Student: The target is the Appr-1-p processing domain protein from Pseudothermotoga lettingae: MILRTFRYEDVSVEIVEDDITRQETDIIVNAANSYLRHGGGVAGAIVKAGGEEIQKESDEYIEKYGSVPVSGVAVTGAGKLRARYIFHAVGPVWGEGNEHVKLYNTVKNVLLKANELREKSISIPAISSGTFGFPKKTARRFS

The starting design is a 77-residue minibinder: RRRFRLPGLTANAFLVIRSSSSSSRPRPRAAPLVRALDRFPARAEAGEDEDGEEDDIAGAILAVAAGSSDFSFRVRR

How does it sit?

Tutor: The binder's strand, from Phe14 to Ser19, forms backbone hydrogen bonds with target residues 12 to 16 on one side and 120 to 124 on the other. Its first helix lies against the target helix bearing Tyr104 and Leu111, and its second covers target Phe6, Val13 and Ile15. All structures here are predictions, and every effect on binding is computed from them rather than measured.

Student: The first trial is P41R, in the binder's first helix, where the proline has no steady target contact.

Tutor: This substitution is strongly favored by the calculation and gives us the current lead. Arg41 packs against target Val101 and Tyr104. Its long side chain probably reaches surface that proline cannot, and removing proline may also relax the helix.

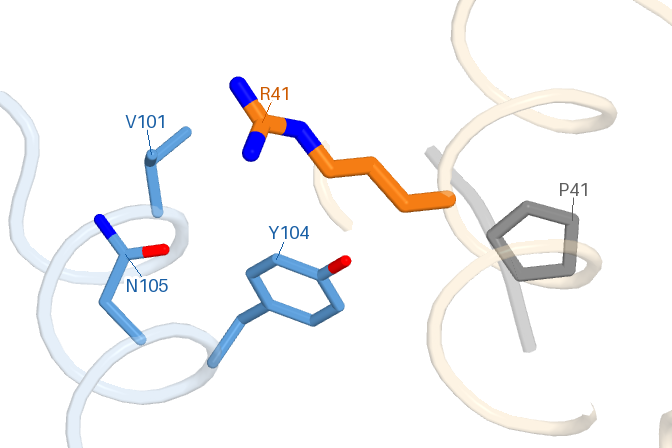
P41R with target Val101, Tyr104 and Asn105; close-ups show old side chains in gray, new ones in orange and target residues in blue. The close-ups each come from a single predicted structure, whose polar contacts are dashed; the text goes by what most predictions agree on, which may be fewer bonds.

Student: What about S23E, at a loop serine with no lasting hold on the target?

Tutor: Predicted binding is about the same, so the current lead stays. Glu23 only grazes target Lys120, without a steady salt bridge.

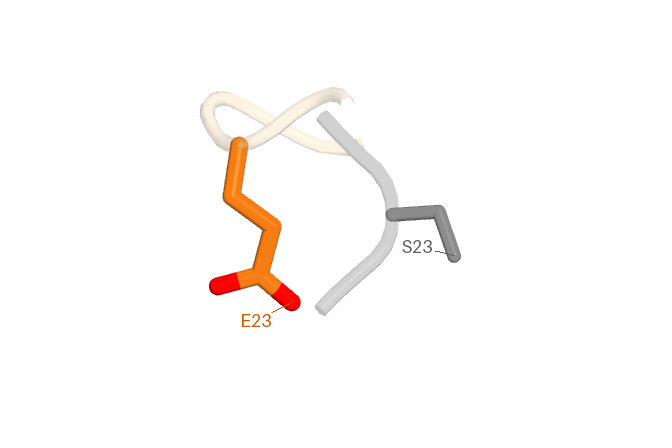
S23E, with the old binder laid onto the new pose and no target residue near enough to draw.

Student: And R25K with I57F? Binder Arg25 is a loop residue without steady contacts, while Ile57, in the second helix, rests on target Phe6 and Tyr8.

Tutor: The pair is predicted to impair binding and is dropped. Lys25 finds no partner, and Phe57 adds target Val13 to the old contacts. The ring may be too bulky there, though neither substitution is isolated.

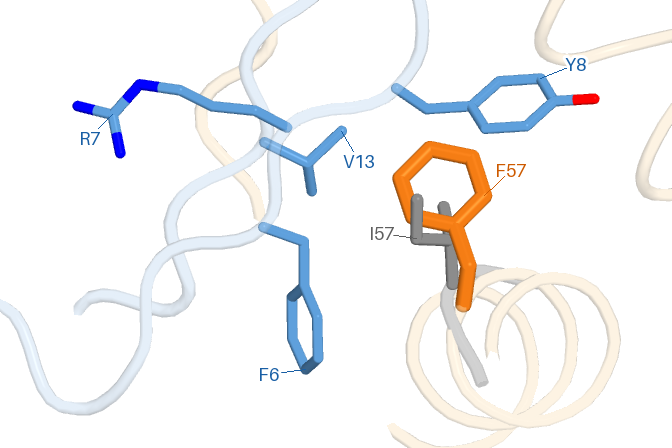
I57F with target Phe6, Arg7, Tyr8 and Val13.

Student: Next come V16R, A30F, V34I and D56E. The binder's strand residue Val16 pairs with target Glu14 and touches target Val16. Its Ala30 brushes target Asn115, its Val34 meets target Lys108, Leu111 and Leu112, and its Asp56 skims target Phe6.

Tutor: By the model this design is more likely to bind, and it becomes the current lead. Phe30 settles among target Leu111, Ala114, Asn115, Lys120, Ser121 and Ile122. Arg16 forms a salt bridge with target Glu14, Glu56 forms one with target Arg4, and Ile34 keeps valine's partners. Burying a ring between the target's helix and strand is a plausible gain, but the credit belongs to the group.

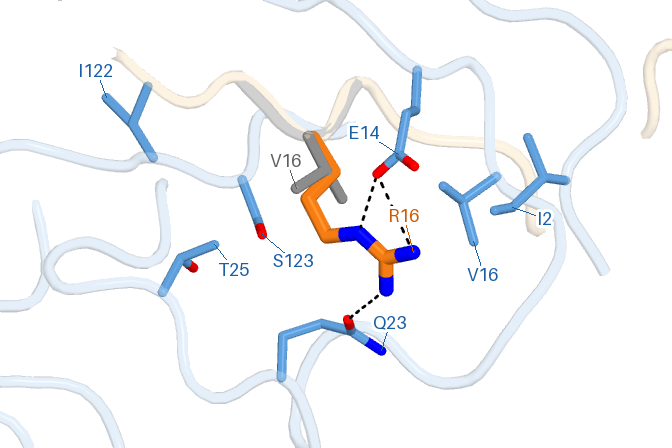
V16R with target Glu14, Val16, Gln23 and Thr25.

Student: How about R1S, I57A, S72E and R76P? Binder Arg1 has no steady partner, Ile57 lies on target Phe6 and Tyr8, Ser72 hydrogen-bonds through backbone to target His100, and Arg76 just reaches the target's C-terminus.

Tutor: The calculation sees little difference, and none is kept. Ser1 stays free, Glu72 retains the backbone bond, and Pro76 grazes target Asn98. Ala57 gives up most of isoleucine's packing, which suggests that packing is dispensable.

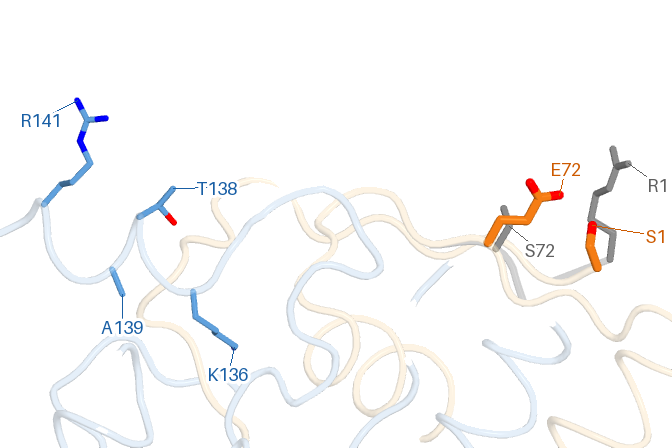
S72E and R1S with target Lys136, Thr138, Ala139 and Arg141.

Student: Then S22Q and E53D? The binder's loop residue Ser22 brushes target Lys120, and its helical Glu53 brushes target Arg7 and Tyr8.

Tutor: They are expected neither to help nor to hurt, so the current lead stands. Both lose their faint contacts, which probably contribute little.

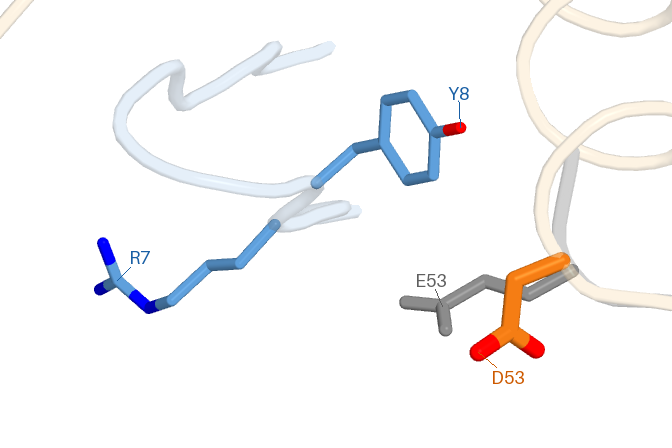
E53D with target Arg7 and Tyr8.

Student: What of L33I and A65S, one in each binder helix? Leu33 touches target Val11 and Val13. Ala65 lies against target Ile127 and has backbone bonds to it and Ser128.

Tutor: The design is about as likely to bind, by the model, and is set aside. Ile33 adds target Leu111, while Ser65 keeps only the backbone bond to Ile127. A small gain and loss may cancel.

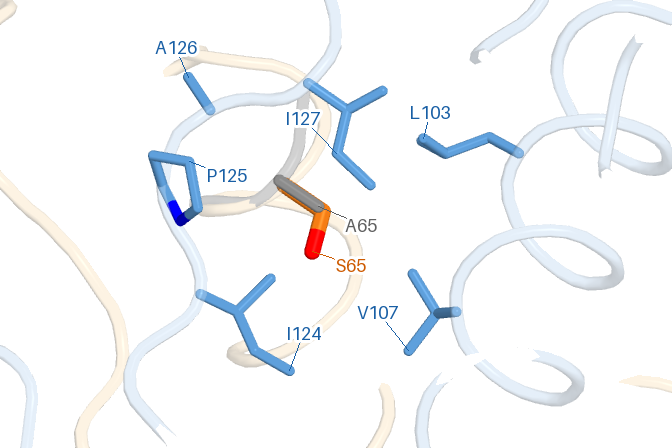
A65S with target Leu103, Val107, Ile124 and Ile127.

Student: R16V and R35E alter the binder's salt bridges to target Glu14 and Glu9, respectively. What happens?

Tutor: Predicted binding hardly moves, and the current lead keeps both arginines. Val16 preserves the backbone pairing, Glu35 has no steady contact, and binder Arg27 takes up target Glu9. This suggests Arg16 is not the main source of the earlier gain.

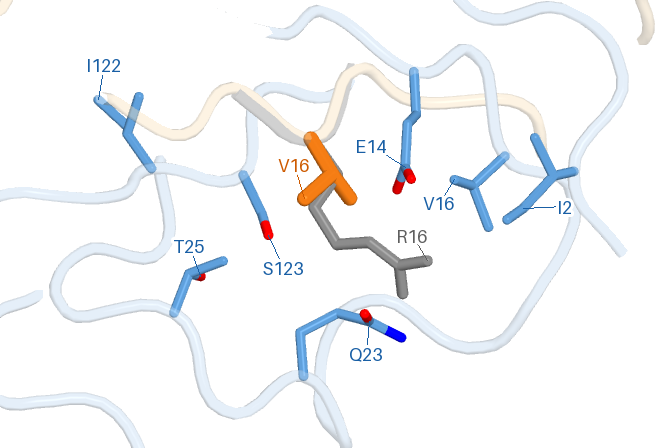
R16V with target Glu14, Val16, Gln23 and Thr25.

Student: Now F14M, I57S, A65G and F73V. The binder's Phe14 lies among target Val16, Asp18, Ile20, Gln23 and Ser123, and its Phe73 on target His100 and Tyr104. Its Ile57 and Ala65 still rest on target Phe6 and Tyr8, and Ile127, respectively.

Tutor: The calculation disfavors this set, so it is discarded. Met14 keeps most contacts, Ser57 hydrogen-bonds to target Tyr8, Gly65 keeps only backbone bonds, and Val73 loses its hold. Reduced hydrophobic packing is a likely cause, and glycine may loosen the helix, but no single culprit can be named.

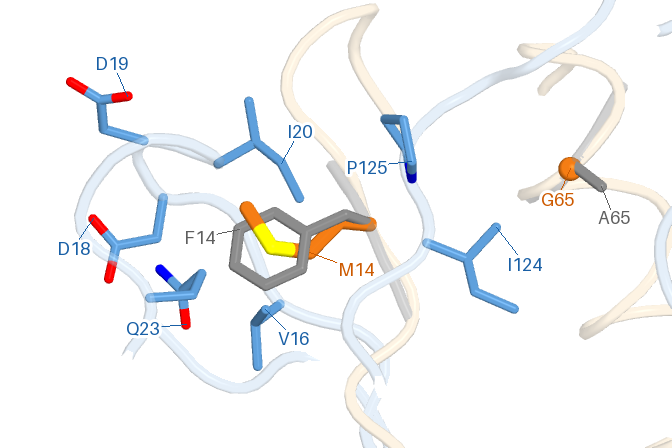
F14M and A65G with target Val16, Asp18, Ile20, Gln23 and Ile124.

Student: Does A11P matter? This binder loop alanine has no steady target contact.

Tutor: The model is indifferent, and alanine stays. Pro11 makes no steady contact either, and the loop appears to accept its rigidity.

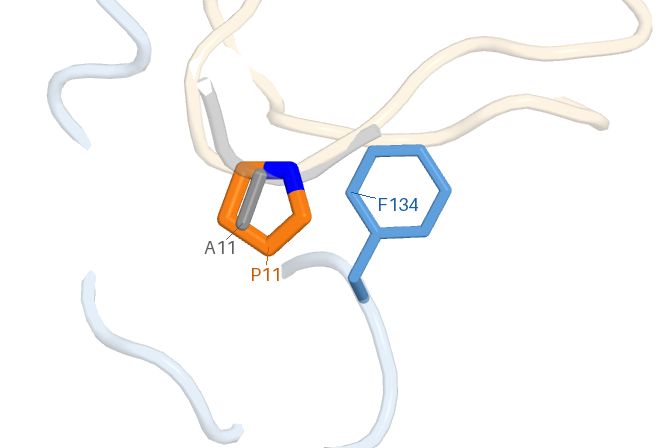
A11P with target Phe134.

Student: Consider A66Y and S72G. Binder Ala66 touches target Phe134, and Ser72 has its backbone bond to target His100.

Tutor: No real change in binding is predicted, and neither is adopted. Tyr66 hydrogen-bonds to target His100 and packs against Leu103 and Ser128, while Gly72 barely reaches His100. Contacts with target Phe134 disappear, so this may be an even trade.

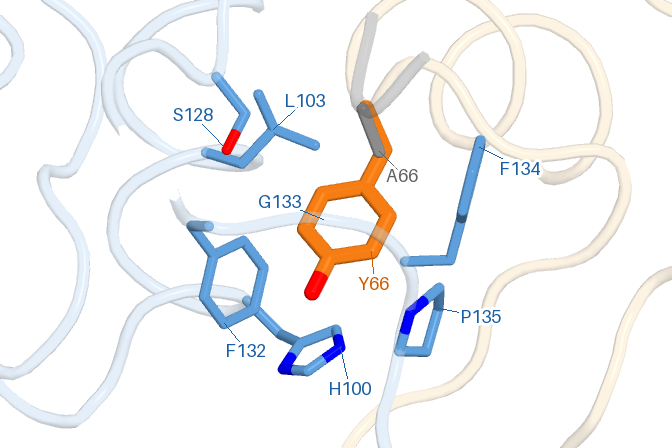
A66Y with target His100, Leu103, Ser128 and Phe134.

Student: And L6F with A13S? The binder's loop residue Leu6 sits on target Ile15, and its strand residue Ala13 lightly touches target residues 15 to 17, Pro125 and Ala126.

Tutor: These are predicted to improve binding, and the design becomes the current lead. Binder Phe6 spans target Arg4, Phe6 and Ile15, while Ser13 makes only glancing contacts. Binder Asn12 gains a backbone bond to target Asp18. The broader ring and extended pairing could both contribute.

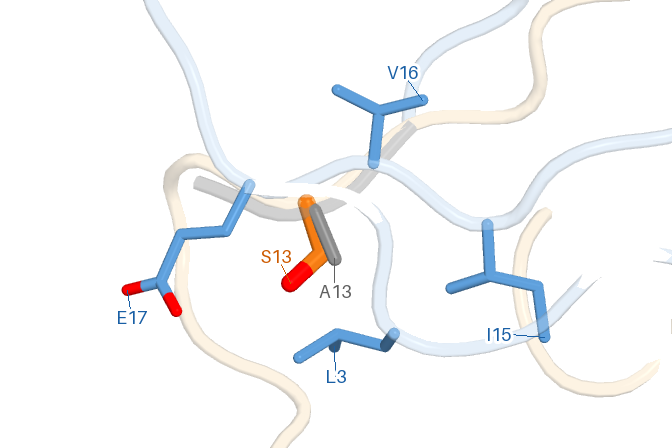
A13S with target Leu3, Ile15, Val16 and Glu17.

Student: What does A11P do in this background, where the alanine still lacks a steady partner?

Tutor: It is neither favored nor disfavored by the calculation, and is left out. Pro11 now touches target Phe132, apparently to little effect.

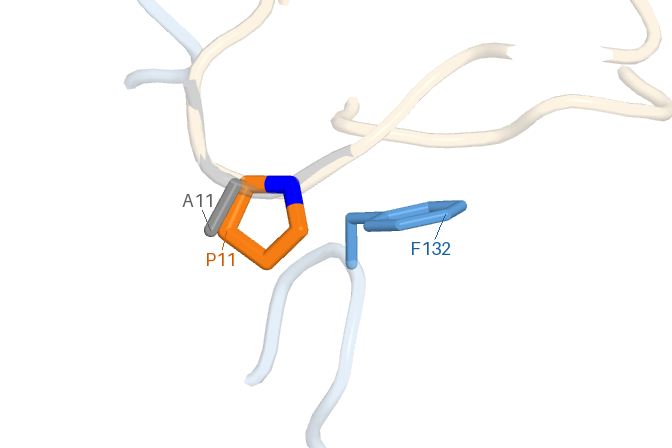
A11P with target Phe132.

Student: R18I changes a binder strand residue with a backbone bond to target Ser12 and a salt bridge to target Glu14.

Tutor: Binding is expected to stay much the same, so arginine remains. Ile18 loses the salt bridge but keeps the backbone bond. The pairing seems to matter more than the charge, perhaps because binder Arg16 also serves Glu14.

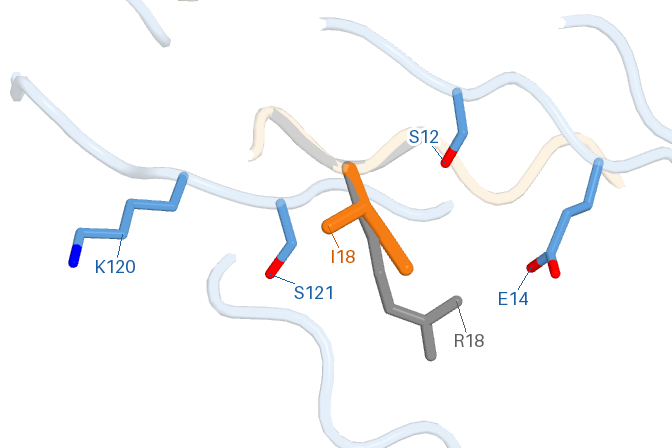
R18I with target Ser12, Glu14, Lys120 and Ser121.

Student: What about R76P alone? In the current lead, this arginine near the binder's end has no steady contact.

Tutor: The model rates it about level, and it is not carried forward. Pro76 rests on target Asn98 and Val101, a peripheral contact that seems to add little.

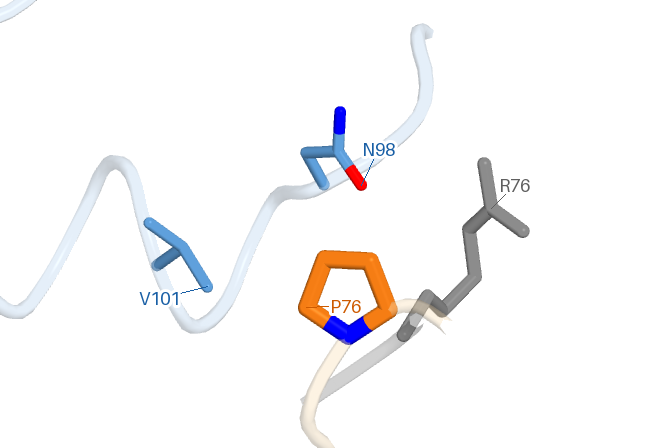
R76P with target Asn98 and Val101.

Student: Take F6K, L15R, I61S and R74Q. Binder Phe6 covers target Arg4, Phe6 and Ile15, and Leu15 pairs with and packs against target Ile124. Binder Ile61 grazes target Val13 and Val107, and Arg74 holds target His100.

Tutor: This design is far less likely to bind, by the model, and is rejected. The pose shifts, and Lys6 and Gln74 have no steady contacts. Arg15 keeps its backbone bond but packs on target Ile15 instead, while Ser61 hydrogen-bonds to target Tyr8. Putting charged and polar groups on a hydrophobic surface probably costs most, though the effects cannot be separated.

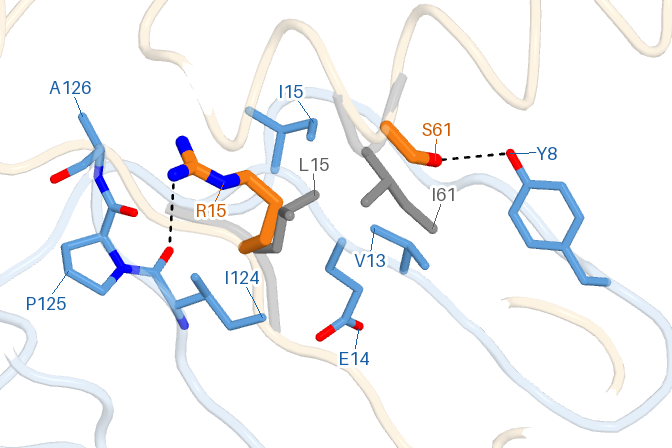
L15R and I61S with target Tyr8, Val13, Ile15 and Ile124.

Student: How do L9F, P28A, E53D and E54K fare? Binder Leu9 skims target Leu3 and Ile15, and Pro28 lies on target Asn115. Binder Glu53 and Glu54 touch target Tyr8, the latter with a hydrogen bond.

Tutor: They are expected to hurt, and the current lead stands. Phe9 only brushes target Leu3, Ala28 barely meets Asn115, Asp53 leaves Tyr8, and Lys54 touches it without the hydrogen bond. Binder Asn12 also loses its backbone bond. Several small losses may add up, although E53D is tolerated in an earlier trial.

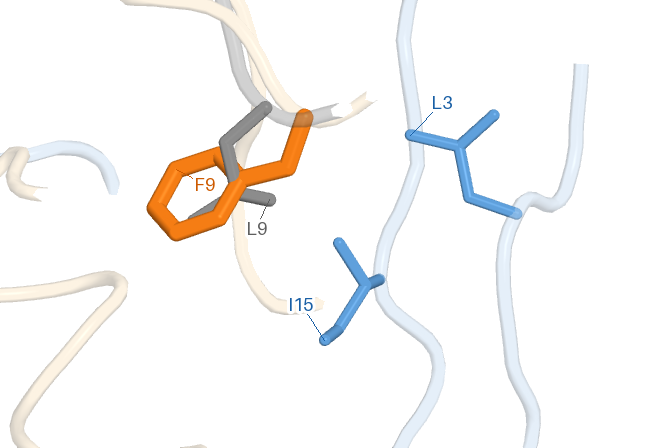
L9F with target Leu3 and Ile15.

Student: And S23E on the current lead, where that binder serine still has no steady partner?

Tutor: Predicted binding is essentially unchanged, and serine stays. Glu23 finds no partner either, so this loop position probably matters little.

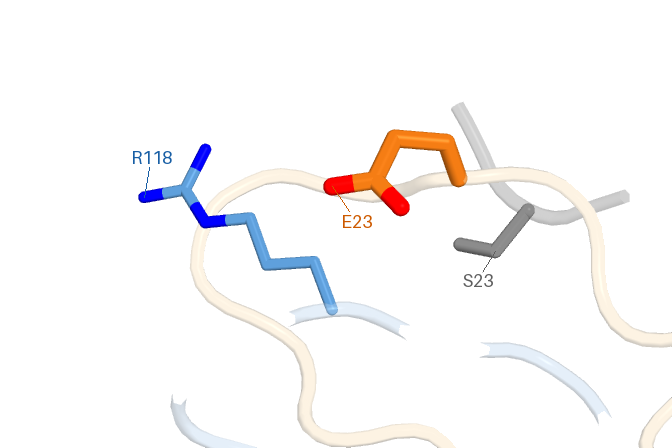
S23E near target Arg118, with the old binder laid onto the new pose.

Student: Which design is best overall?

Tutor: The one carrying L6F, A13S, V16R, A30F, V34I, P41R and D56E. It has a confidently predicted interface and is strongly favored over the start by the calculation.

Its sequence is: RRRFRFPGLTANSFLRIRSSSSSSRPRPRFAPLIRALDRFRARAEAGEDEDGEEDEIAGAILAVAAGSSDFSFRVRR

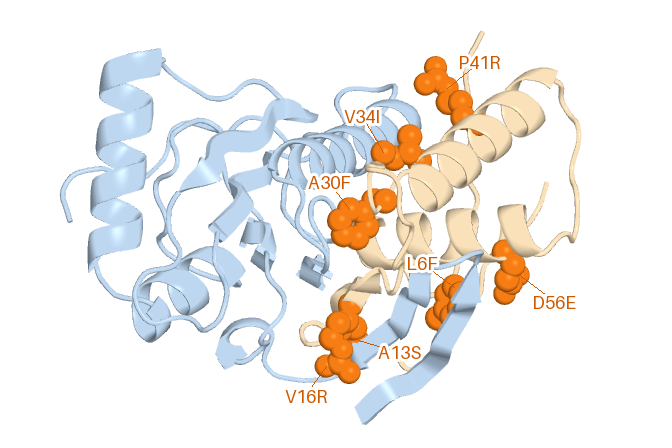
The final complex, with the target in pale blue, the binder in pale orange and side chains that differ from the start as orange spheres.

Student: What does this target want from a binder?

Tutor: The predictions favor a strand paired along both sides, with hydrophobic Phe14, Leu15 and Ile17 packed against target Val16, Ile124 and Ile122. They favor Arg41 reaching target Val101 and Tyr104, the only gain traced to a single substitution. Aromatic rings at binder positions 30 and 6 also appear to suit the patches around target Leu111 and Ile15, though both arrive with other changes.

Individual salt bridges from binder positions 16, 18 and 35 look optional, and loop positions 11, 23 and 76 tolerate the changes tried. The disfavored combinations suggest avoiding charged or polar side chains at binder positions 6, 15 and 61, a bulky ring at 57, and the loss of Phe73's packing or Glu54's hydrogen bond to target Tyr8.